# Side-chain swaps in a nanobody against a Plesiomonas FMN-binding protein

The target is a pyridoxamine 5'-phosphate oxidase-related, FMN-binding protein from Plesiomonas.

Target sequence, possibly a single domain: MQLSTVAAYLADHQVMALAVQDHEGAWSAPVYYAVLDGDKLIFLSRLDSRHGQALLHHPQAAFSIYSDACQWTEIRGLQGEGQVRLLQGDARDRAKQGYLERFAFIAQDPQLLQSMNKVSWFELEISTLLWLDNQNGLGQRVAIDVKSERFKQVWNARV

Starting nanobody, numbered sequentially rather than by an antibody scheme: EVQLVESGGGVVQPGGSLRLSCAASGFTFRDSDMAWYRQAAGIERELIASIKSSGSTDYVDSVKGRFTISRDNSENTMYLQMNSLRAEDTGLYYCARIVTFFERQVYWGQGTLVTVSS

Co-folded model of the target and the binder:
């Protein structure tokens, strides 16, 4: 039950607030993401952006995925962290396929598709994921093991 | 194929008015942010007015109060109404589509010439 709710929340959202670190301190950037294999977040950014440069020098990031809520009792969200790498070759091609499946409208717009070639492909591999759902207890966070066979089964069973 | 086709340019005296049109095709116009740029001889193109898919508009100070950007989503057309034209407004006016999904990218049409001469 809770694992399927988390998997759906992860799959149904489209923007994460990415948090990175560079020599000037903390920095945050909103990025569109697609989920690959339940445990990886694919996003695209210019390599010369502040967060792109930060990730080249410190390839660890945190993230949050959250919808604004009308009522505090309805607050839900994900927070987590992981290692980030640039994708090339076959890994990039697999990520591109998954990304276009998530954002099919890009494939239908030649200028959007062309603009994709002007940015770099990043993969955040999730190491920690916490689920907050105030309906299950105010402020309680539950650790989700995205690497477990149970979570992988739940992820793969999604419709 | 994506196309941005500007029209409505011409020669006008100072104080006069022109209405520029941009016919767009090959993308979902109603979901796109659009803009007008202008280029005078010897300088870079400059953004002068923009209109978001929401309808929200923004103008540079030099045209604010004189120019009005608008869009008609049913006709896939953007307009620029230019009033109280000045010699400084002479230049090539470009319709532009702004794509911001990954990073900000600007795509221009061919442009239409506006000449304000005394």
């Amino acid at each position: 039950m809770q694992l399927s709710t988390v998997a759906a929340y992860l799959a149904d959202h489209q923007v994460m607030a990415l948090a990175v670190q560079d020599h000037e301190g903390a920095w945050s950037a909103p990025v569109y993401y697609a989920v690959l294999d339940g445990d990886k977040l694919i996003f695209l950014s210019r390599l010369d952006s502040r967060h792109g440069q930060a990730l080249l020098h410190h390839p660890q990031a945190a993230f949050s995925i959250y919808s604004d809520a009308c009522q505090w009792t309805e607050i839900r969200g994900l927070q987590g962290e992981g290692q980030v790498r640039l994708l090339q070759g076959d890994a990039r091609d697999r990520a591109k396929q998954g990304y276009l499946e998530r954002f099919a409208f890009i494939a239908q717009d030649p200028q959007l598709l062309q603009s994709m070639n002007k940015v770099s492909w990043f993969e955040l591999e999730i190491s920690t994921l916490l689920w907050l759902d105030n309906q299950n207890g105010l402020g309680q966070r539950v650790a989700i093991d995205v690497k477990s066979e149970r979570f992988k089964q739940v992820w793969n069973a999604r419709v | 194929e994506v196309q941005l086709v500007e029209s409505g340019g011409g020669v006008v005296q100072p104080g006069g008015s022109l209405r520029l049109s941009c016919a767009a095709s090959g993308f979902t116009f109603r979901d796109s942010d659009m803009a007008w740029y202008r280029q005078a001889a010897g300088i870079e193109r400059e953004l002068i007015a923009s209109i978001k898919s929401s309808g929200s508009t923004d103008y540079v100070d030099s045209v604010k109060g004189r120019f009005t950007i608008s869009r008609d989503n049913s006709e896939n057309t953007m307009y620029l109404q230019m009033n109280s034209l000045r010699a400084e407004d002479t230049g090539l006016y470009y319709c532009a589509r702004i794509v911001t999904f990954f990073e900000r990218q600007v795509y221009w049409g061919q442009g239409t010439l506006v000449t304000v001469s005394s």

All structures and binding effects here are computed, and only experiments could confirm them.

## 1. R97F and F101L

In the starting nanobody, the first reference, CDR3 residue R97 forms a salt bridge with target D109 and a hydrogen bond with Q111, while F101 rests against target Y32, F105 and I106. What do R97F and F101L do together?

They are predicted to impair binding, and no reliable pose emerges. Losing the charge pair is a plausible cause, though the smaller leucine may also contribute.

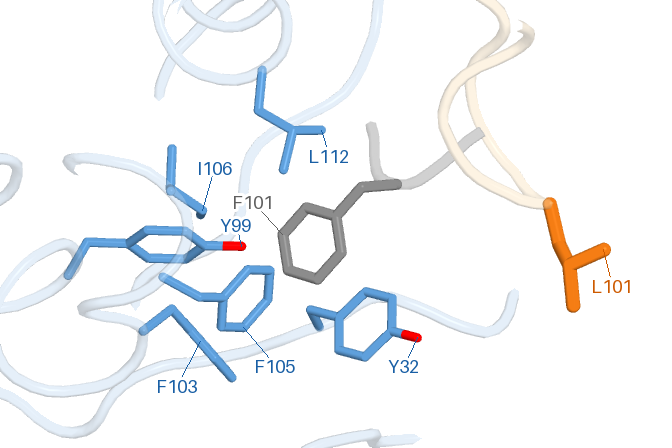
F101L overlaid on the reference pose, with the old side chain gray, the new one orange, and target residues including Y32, F105 and I106 blue. The close-ups each come from a single predicted structure, whose polar contacts are dashed; some don't hold up in repeat predictions, and the text doesn't count them.

## 2. F102K and Y107I

Also in CDR3, F102 lies against target L44, Y99, I106, S115, M116 and V119. Binder Y107 touches target Q111 and hydrogen-bonds to its backbone. How do F102K and Y107I fare?

This design is a poorer predicted binder, and its placement is uncertain. Lysine probably suits the largely nonpolar patch badly, since burying a charge is costly, but the two swaps cannot be separated.

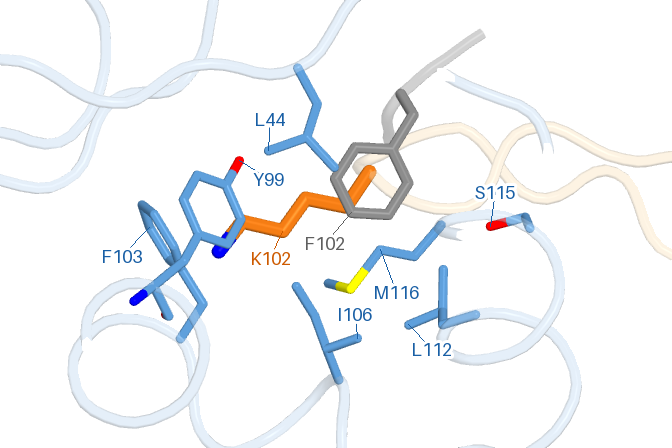
F102K overlaid on the reference pose, near target L44, Y99 and M116.

## 3. V99I and F101M

CDR3 residue V99 touches target L112, and binder F101 meets target Y32, F105 and I106. What follows from V99I with F101M?

The pair is predicted to improve binding and becomes the reference. I99 reaches target Q111 as well as L112, while M101 keeps the old ring's partners and adds L112. Elsewhere, binder Q105 gains contact with target S115, and binder F102 loses target I106. A slightly larger branched residue and a flexible methionine may fit the target helix more closely, though neither can be credited alone.

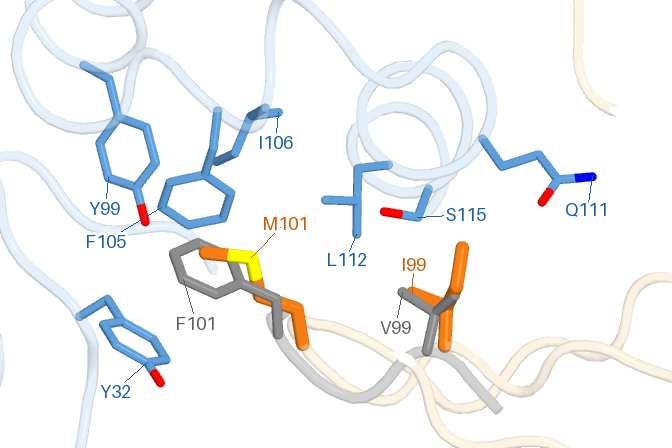
V99I and F101M among target Y32, F105, I106, Q111 and L112.

## 4. I99L

Binder I99 now sits against target Q111 and L112. What happens with its isomer, in I99L?

The calculation strongly disfavors it and yields no dependable pose. Size and hydrophobicity hardly change, so shape is the likely issue: valine and isoleucine both branch next to the backbone, whereas leucine branches one carbon farther out.

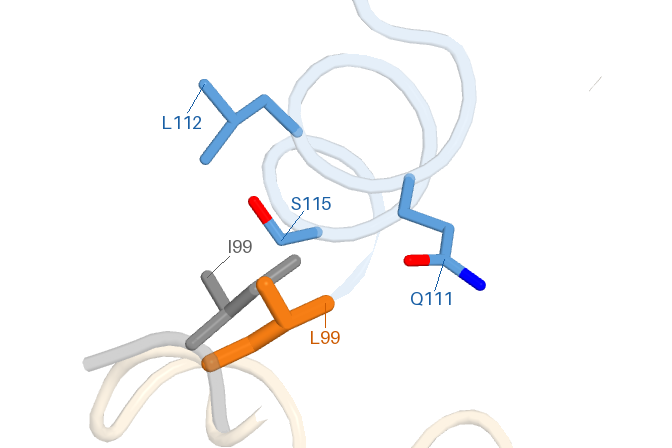
I99L placed on the reference pose beside target Q111, L112 and S115.

## 5. F102Q and Y107Q

Binder F102 contacts target L44, Y99, S115, M116 and V119, and binder Y107 leans on target Q111. What comes of F102Q with Y107Q?

These swaps are predicted to diminish binding sharply. The new contacts are uncertain, but trading two rings for flexible amides probably gives up much nonpolar packing.

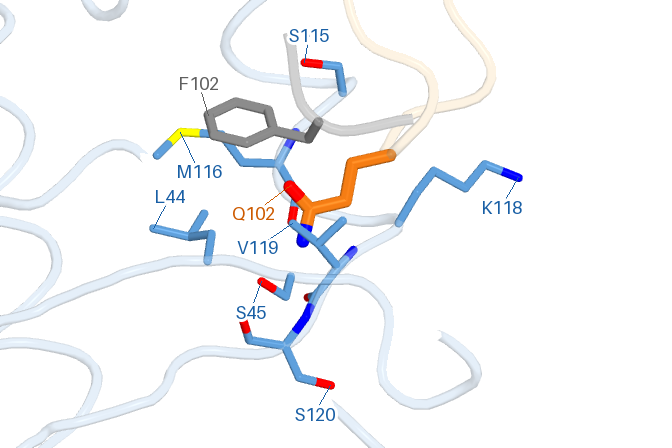
F102Q placed on the reference pose, facing target L44, M116 and V119.

## 6. E103D and Y107N

CDR3 residue E103 lies against target R46, and binder Y107 against target Q111. How does shortening both, through E103D and Y107N, affect the design?

It is expected to hurt greatly, and the nanobody cannot be placed with confidence. Aspartate keeps the negative charge, so reduced reach, the missing ring or both may be responsible.

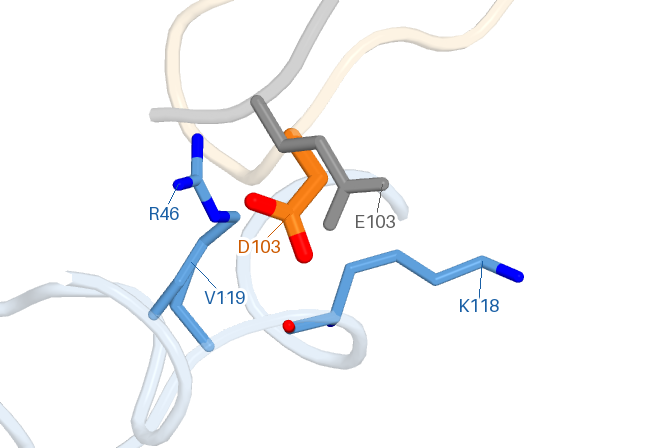
E103D superimposed on the reference pose near target R46, K118 and V119.

## 7. F102I and E103D

Binder F102 covers the patch around target L44 and M116, while its neighbor E103 meets target R46. What is the effect of F102I with E103D?

The result is a far poorer predicted binder with no trustworthy pose. Isoleucine is hydrophobic but may not fill the ring's space. E103D again has a partner, so its share is unknown.

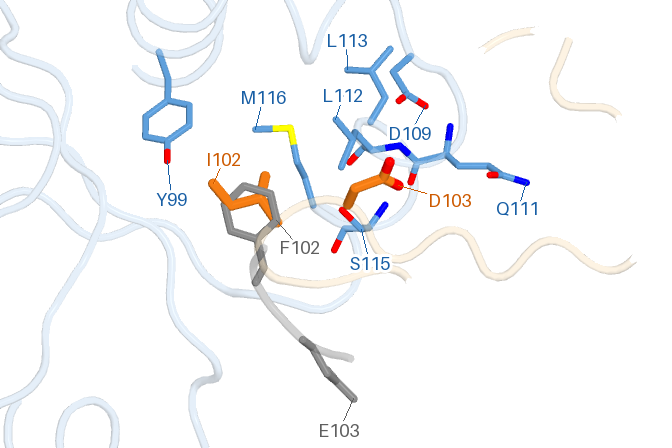
F102I and E103D superimposed on the reference pose, with target Y99, L112, S115 and M116.

## 8. F102V and Y107F

Binder F102 occupies that same patch, and binder Y107 touches target Q111. What if F102V shrinks the first while Y107F removes the second's hydroxyl?

The combination is predicted to impair binding severely, leaving the contacts unresolved. Valine sacrifices much more surface than the hydroxyl removal does, making it the likelier cause, though this design does not isolate it.

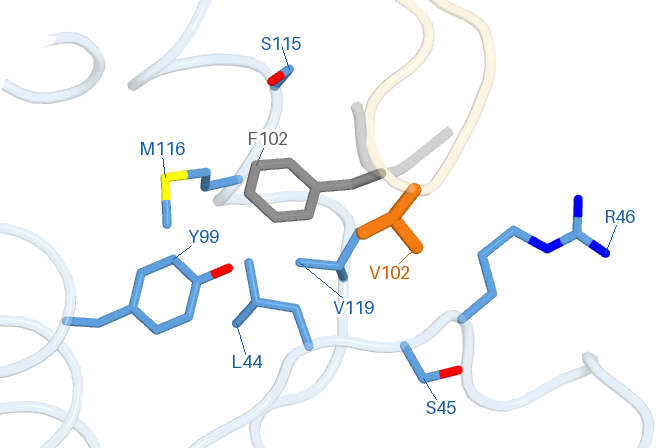
F102V with target L44, Y99, M116 and V119.

## 9. M101I and F102W

Binder M101 contacts target Y32, F105, I106 and L112, next to F102 on the target's L44 patch. How do M101I and F102W compare with the reference?

They are disfavored by the calculation, and no convincing pose results. Tryptophan may be too bulky, or isoleucine may lack methionine's reach.

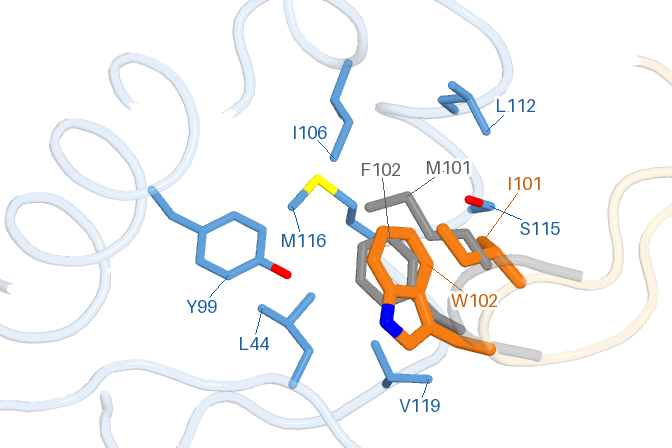
M101I and F102W among target L44, Y99, I106, L112 and M116.

## 10. I99Q

Binder I99 touches both polar Q111 and nonpolar L112 on the target. What does I99Q do there?

It is expected to hurt substantially. Without a reliable structure the reason is an inference, but glutamine, like leucine, lacks a branch at the beta carbon, and it also brings a polar group toward L112.

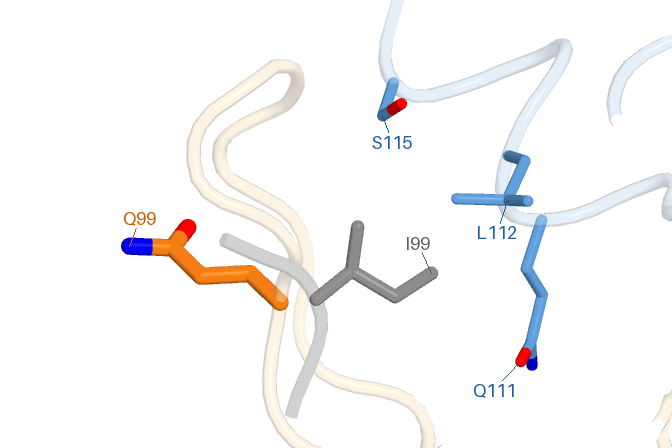
I99Q overlaid on the reference pose beside target Q111, L112 and S115.

## 11. F27Q and M101Y

In CDR1, F27 only grazes target D109, whereas binder M101 nestles among target Y32, F105, I106 and L112. What happens with F27Q and M101Y?

This design is a much poorer predicted binder, with an uncertain pose. A rigid tyrosine may crowd methionine's site, or F27 may support the nanobody's own loops in a way its target contact does not reveal.

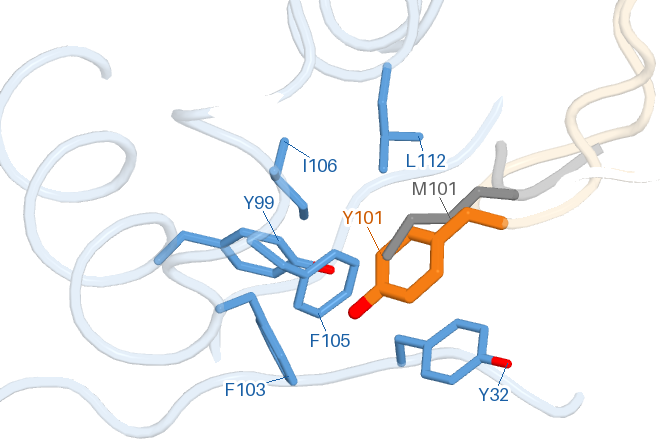
M101Y among target Y32, F105, I106 and L112.

## 12. M101K and Q105D

Binder M101 sits in that hydrophobic cluster, and CDR3 residue Q105 touches target S115 and K118. What follows when M101K and Q105D give each a charge?

The pair is strongly disfavored by the calculation, and its contacts cannot be assigned. Lysine would face nonpolar neighbors while aspartate would lie near a positive charge, so M101K looks the likelier cause.

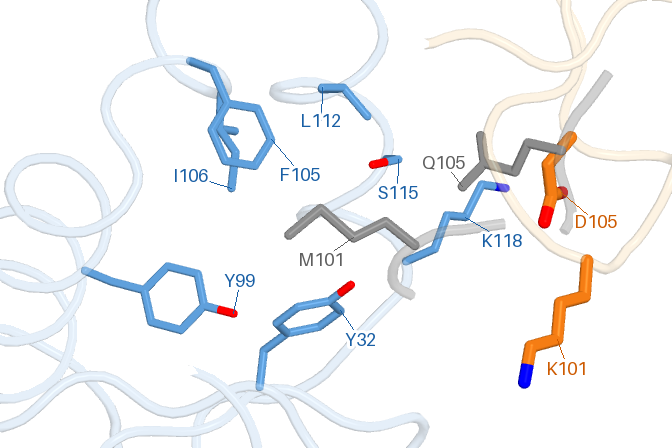
M101K and Q105D placed on the reference pose, with target Y32, F105, S115 and K118.

## 13. Y107Q

Binder Y107 rests on target Q111. What does Y107Q do by itself?

It is predicted to diminish binding greatly, with no dependable pose. A flat ring probably offers the target helix a surface that glutamine cannot. This swap alone could account for design 5, so that result says little about F102Q.

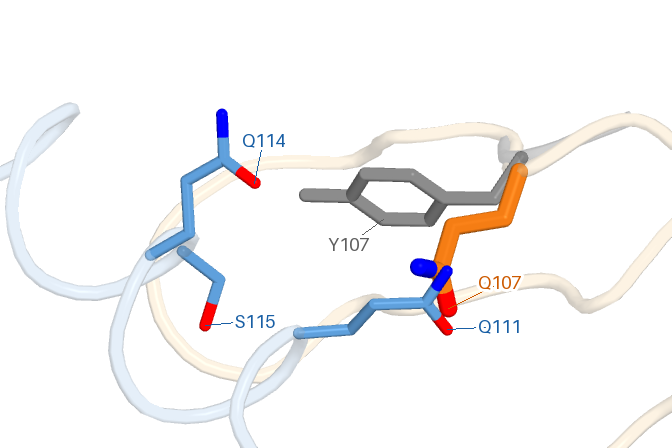
Y107Q superimposed on the reference pose near target Q111, Q114 and S115.

## 14. E103F and Y107F

Binder E103 contacts target R46, and binder Y107 contacts target Q111. How does the design respond to E103F with Y107F?

It is a better predicted binder, and both swaps enter the reference. Binder F103 keeps target R46 and adds K118 and V119, while F107 touches target Q111 and Q114. The new ring at 103 may lie along the nonpolar stems of arginine and lysine, although either swap could supply the gain. Y107F is acceptable here, which points further toward F102V in design 8.

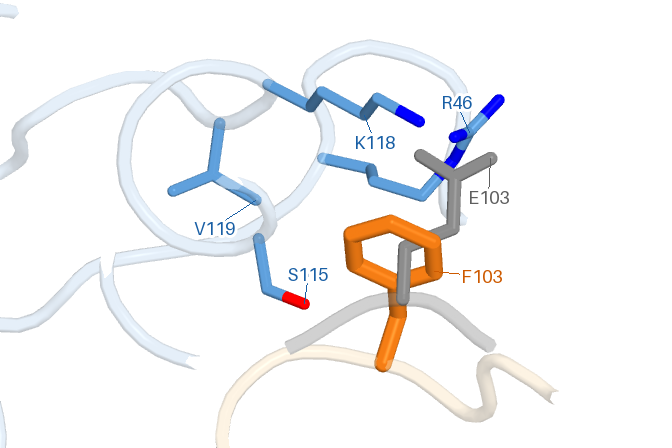
E103F with target R46, K118 and V119.

## 15. Q105D

In this reference, binder Q105 hydrogen-bonds to target S115. What does Q105D do alone?

It is predicted to boost binding greatly and is carried forward. D105 keeps the hydrogen bond, fits against target S115 and K118, and forms a salt bridge with K118. That charge pair probably explains the gain and suggests that M101K drove the loss in design 12, although the surrounding sequence differed.

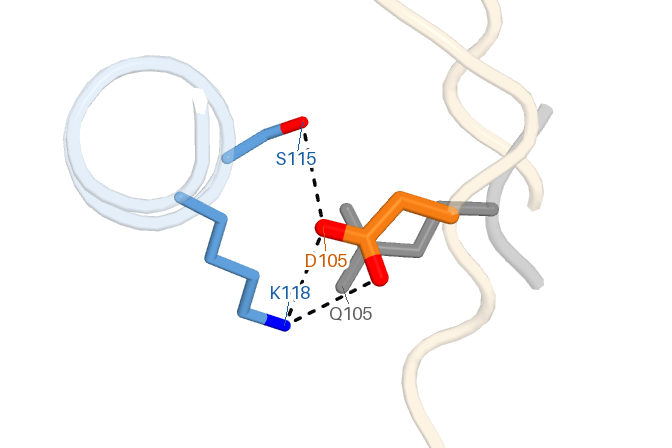
Q105D beside target S115 and K118.

## 16. M101Y and F103W

Binder M101 now touches target Y32, F103, F105, I106 and L112. The binder's own F103 meets target R46, K118 and V119. What comes of enlarging both, with M101Y and F103W?

The swaps are expected to hurt badly. W103 retains the same partners, but Y101 loses target F103 and L112. Tyrosine may adapt to the cluster less well than methionine, though a cost from tryptophan cannot be excluded.

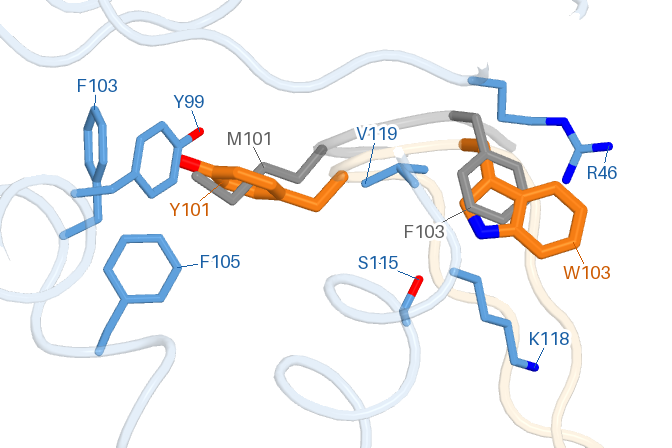
Binder swaps M101Y and F103W, with target R46, F103, F105, K118 and V119.

## 17. M101I

Binder M101 spans the target cluster of Y32, F103, F105, I106 and L112. How does M101I fare on its own?

It is predicted to impair binding. I101 holds on to target Y32, F105 and I106 but no longer reaches F103 or L112. Both side chains are hydrophobic, so methionine's length and flexibility seem to be what matter.

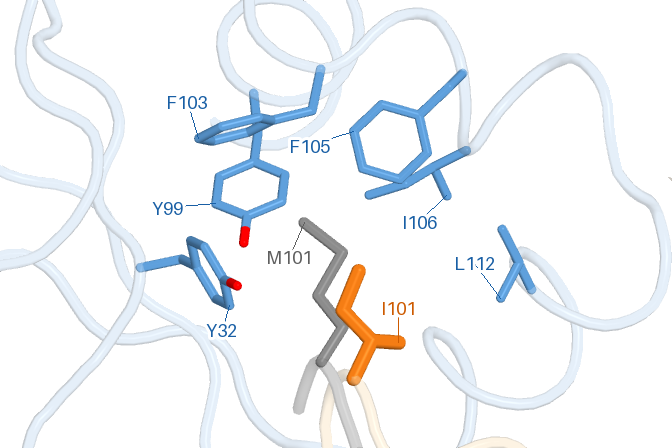
M101I among target Y32, F103, F105, I106 and L112.

## 18. D105R and F107L

Binder D105 pairs with target K118 and hydrogen-bonds to S115, while binder F107 lies along target Q111, Q114 and S115. What do D105R and F107L do?

The calculation heavily disfavors them and offers no reliable placement. Arginine probably turns attraction to K118 into repulsion, and leucine removes the flat ring, but their separate costs are unknown.

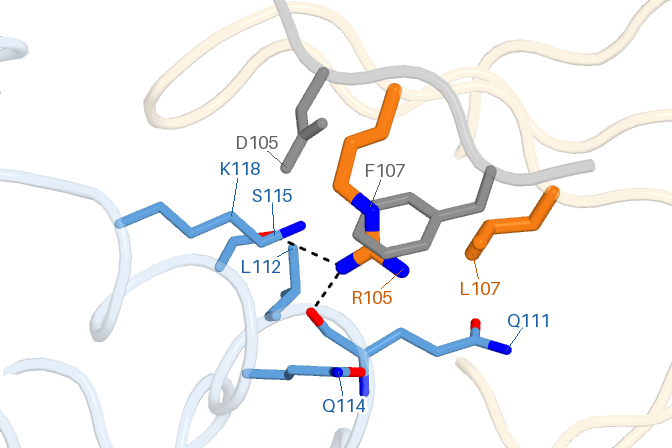
D105R and F107L overlaid on the reference pose near target Q111, Q114, S115 and K118.

## What the predictions favor

Design 15 is the best of the series and a far better predicted binder than the start. It carries V99I, F101M, E103F, Q105D and Y107F, and its interface is modelled with confidence.

Final sequence: EVQLVESGGGVVQPGGSLRLSCAASGFTFRDSDMAWYRQAAGIERELIASIKSSGSTDYVDSVKGRFTISRDNSENTMYLQMNSLRAEDTGLYYCARIITMFFRDVFWGQGTLVTVSS

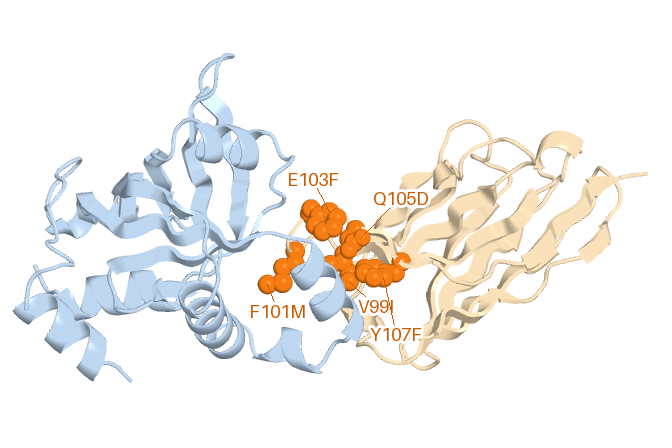
The final complex, with the target pale blue, the binder pale orange, and side chains that differ from the start as orange spheres.

CDR3 carries nearly all of the modelled interface, with framework V2 adding contact to target P110 and Q111. At its center, the predictions favor hydrophobic residues of particular shapes: beta-branched isoleucine at binder 99 against target L112, flexible methionine at 101 in the cluster around target Y32 and F105, and phenylalanine at 102 on target L44, Y99, M116 and V119. The best design also places aromatic rings at binder 103, against target R46, K118 and V119, and at 107, along the helix bearing Q111.

Charge pairs flank this core: binder R97 with target D109, and binder D105 with target K118, the clearest predicted gain from a single swap. Binder positions 97, 102 and 103 change only alongside others, so their preferences are less certain.

The predictions argue against leucine or glutamine at binder 99, isoleucine at 101 and loss of the ring at 107. Paired swaps also caution against tyrosine at 101, replacing F102, and positive charge at 101, 102 or 105. Overall, they favor nonpolar side chains matched to each site in shape, bordered by charges opposite to the target's.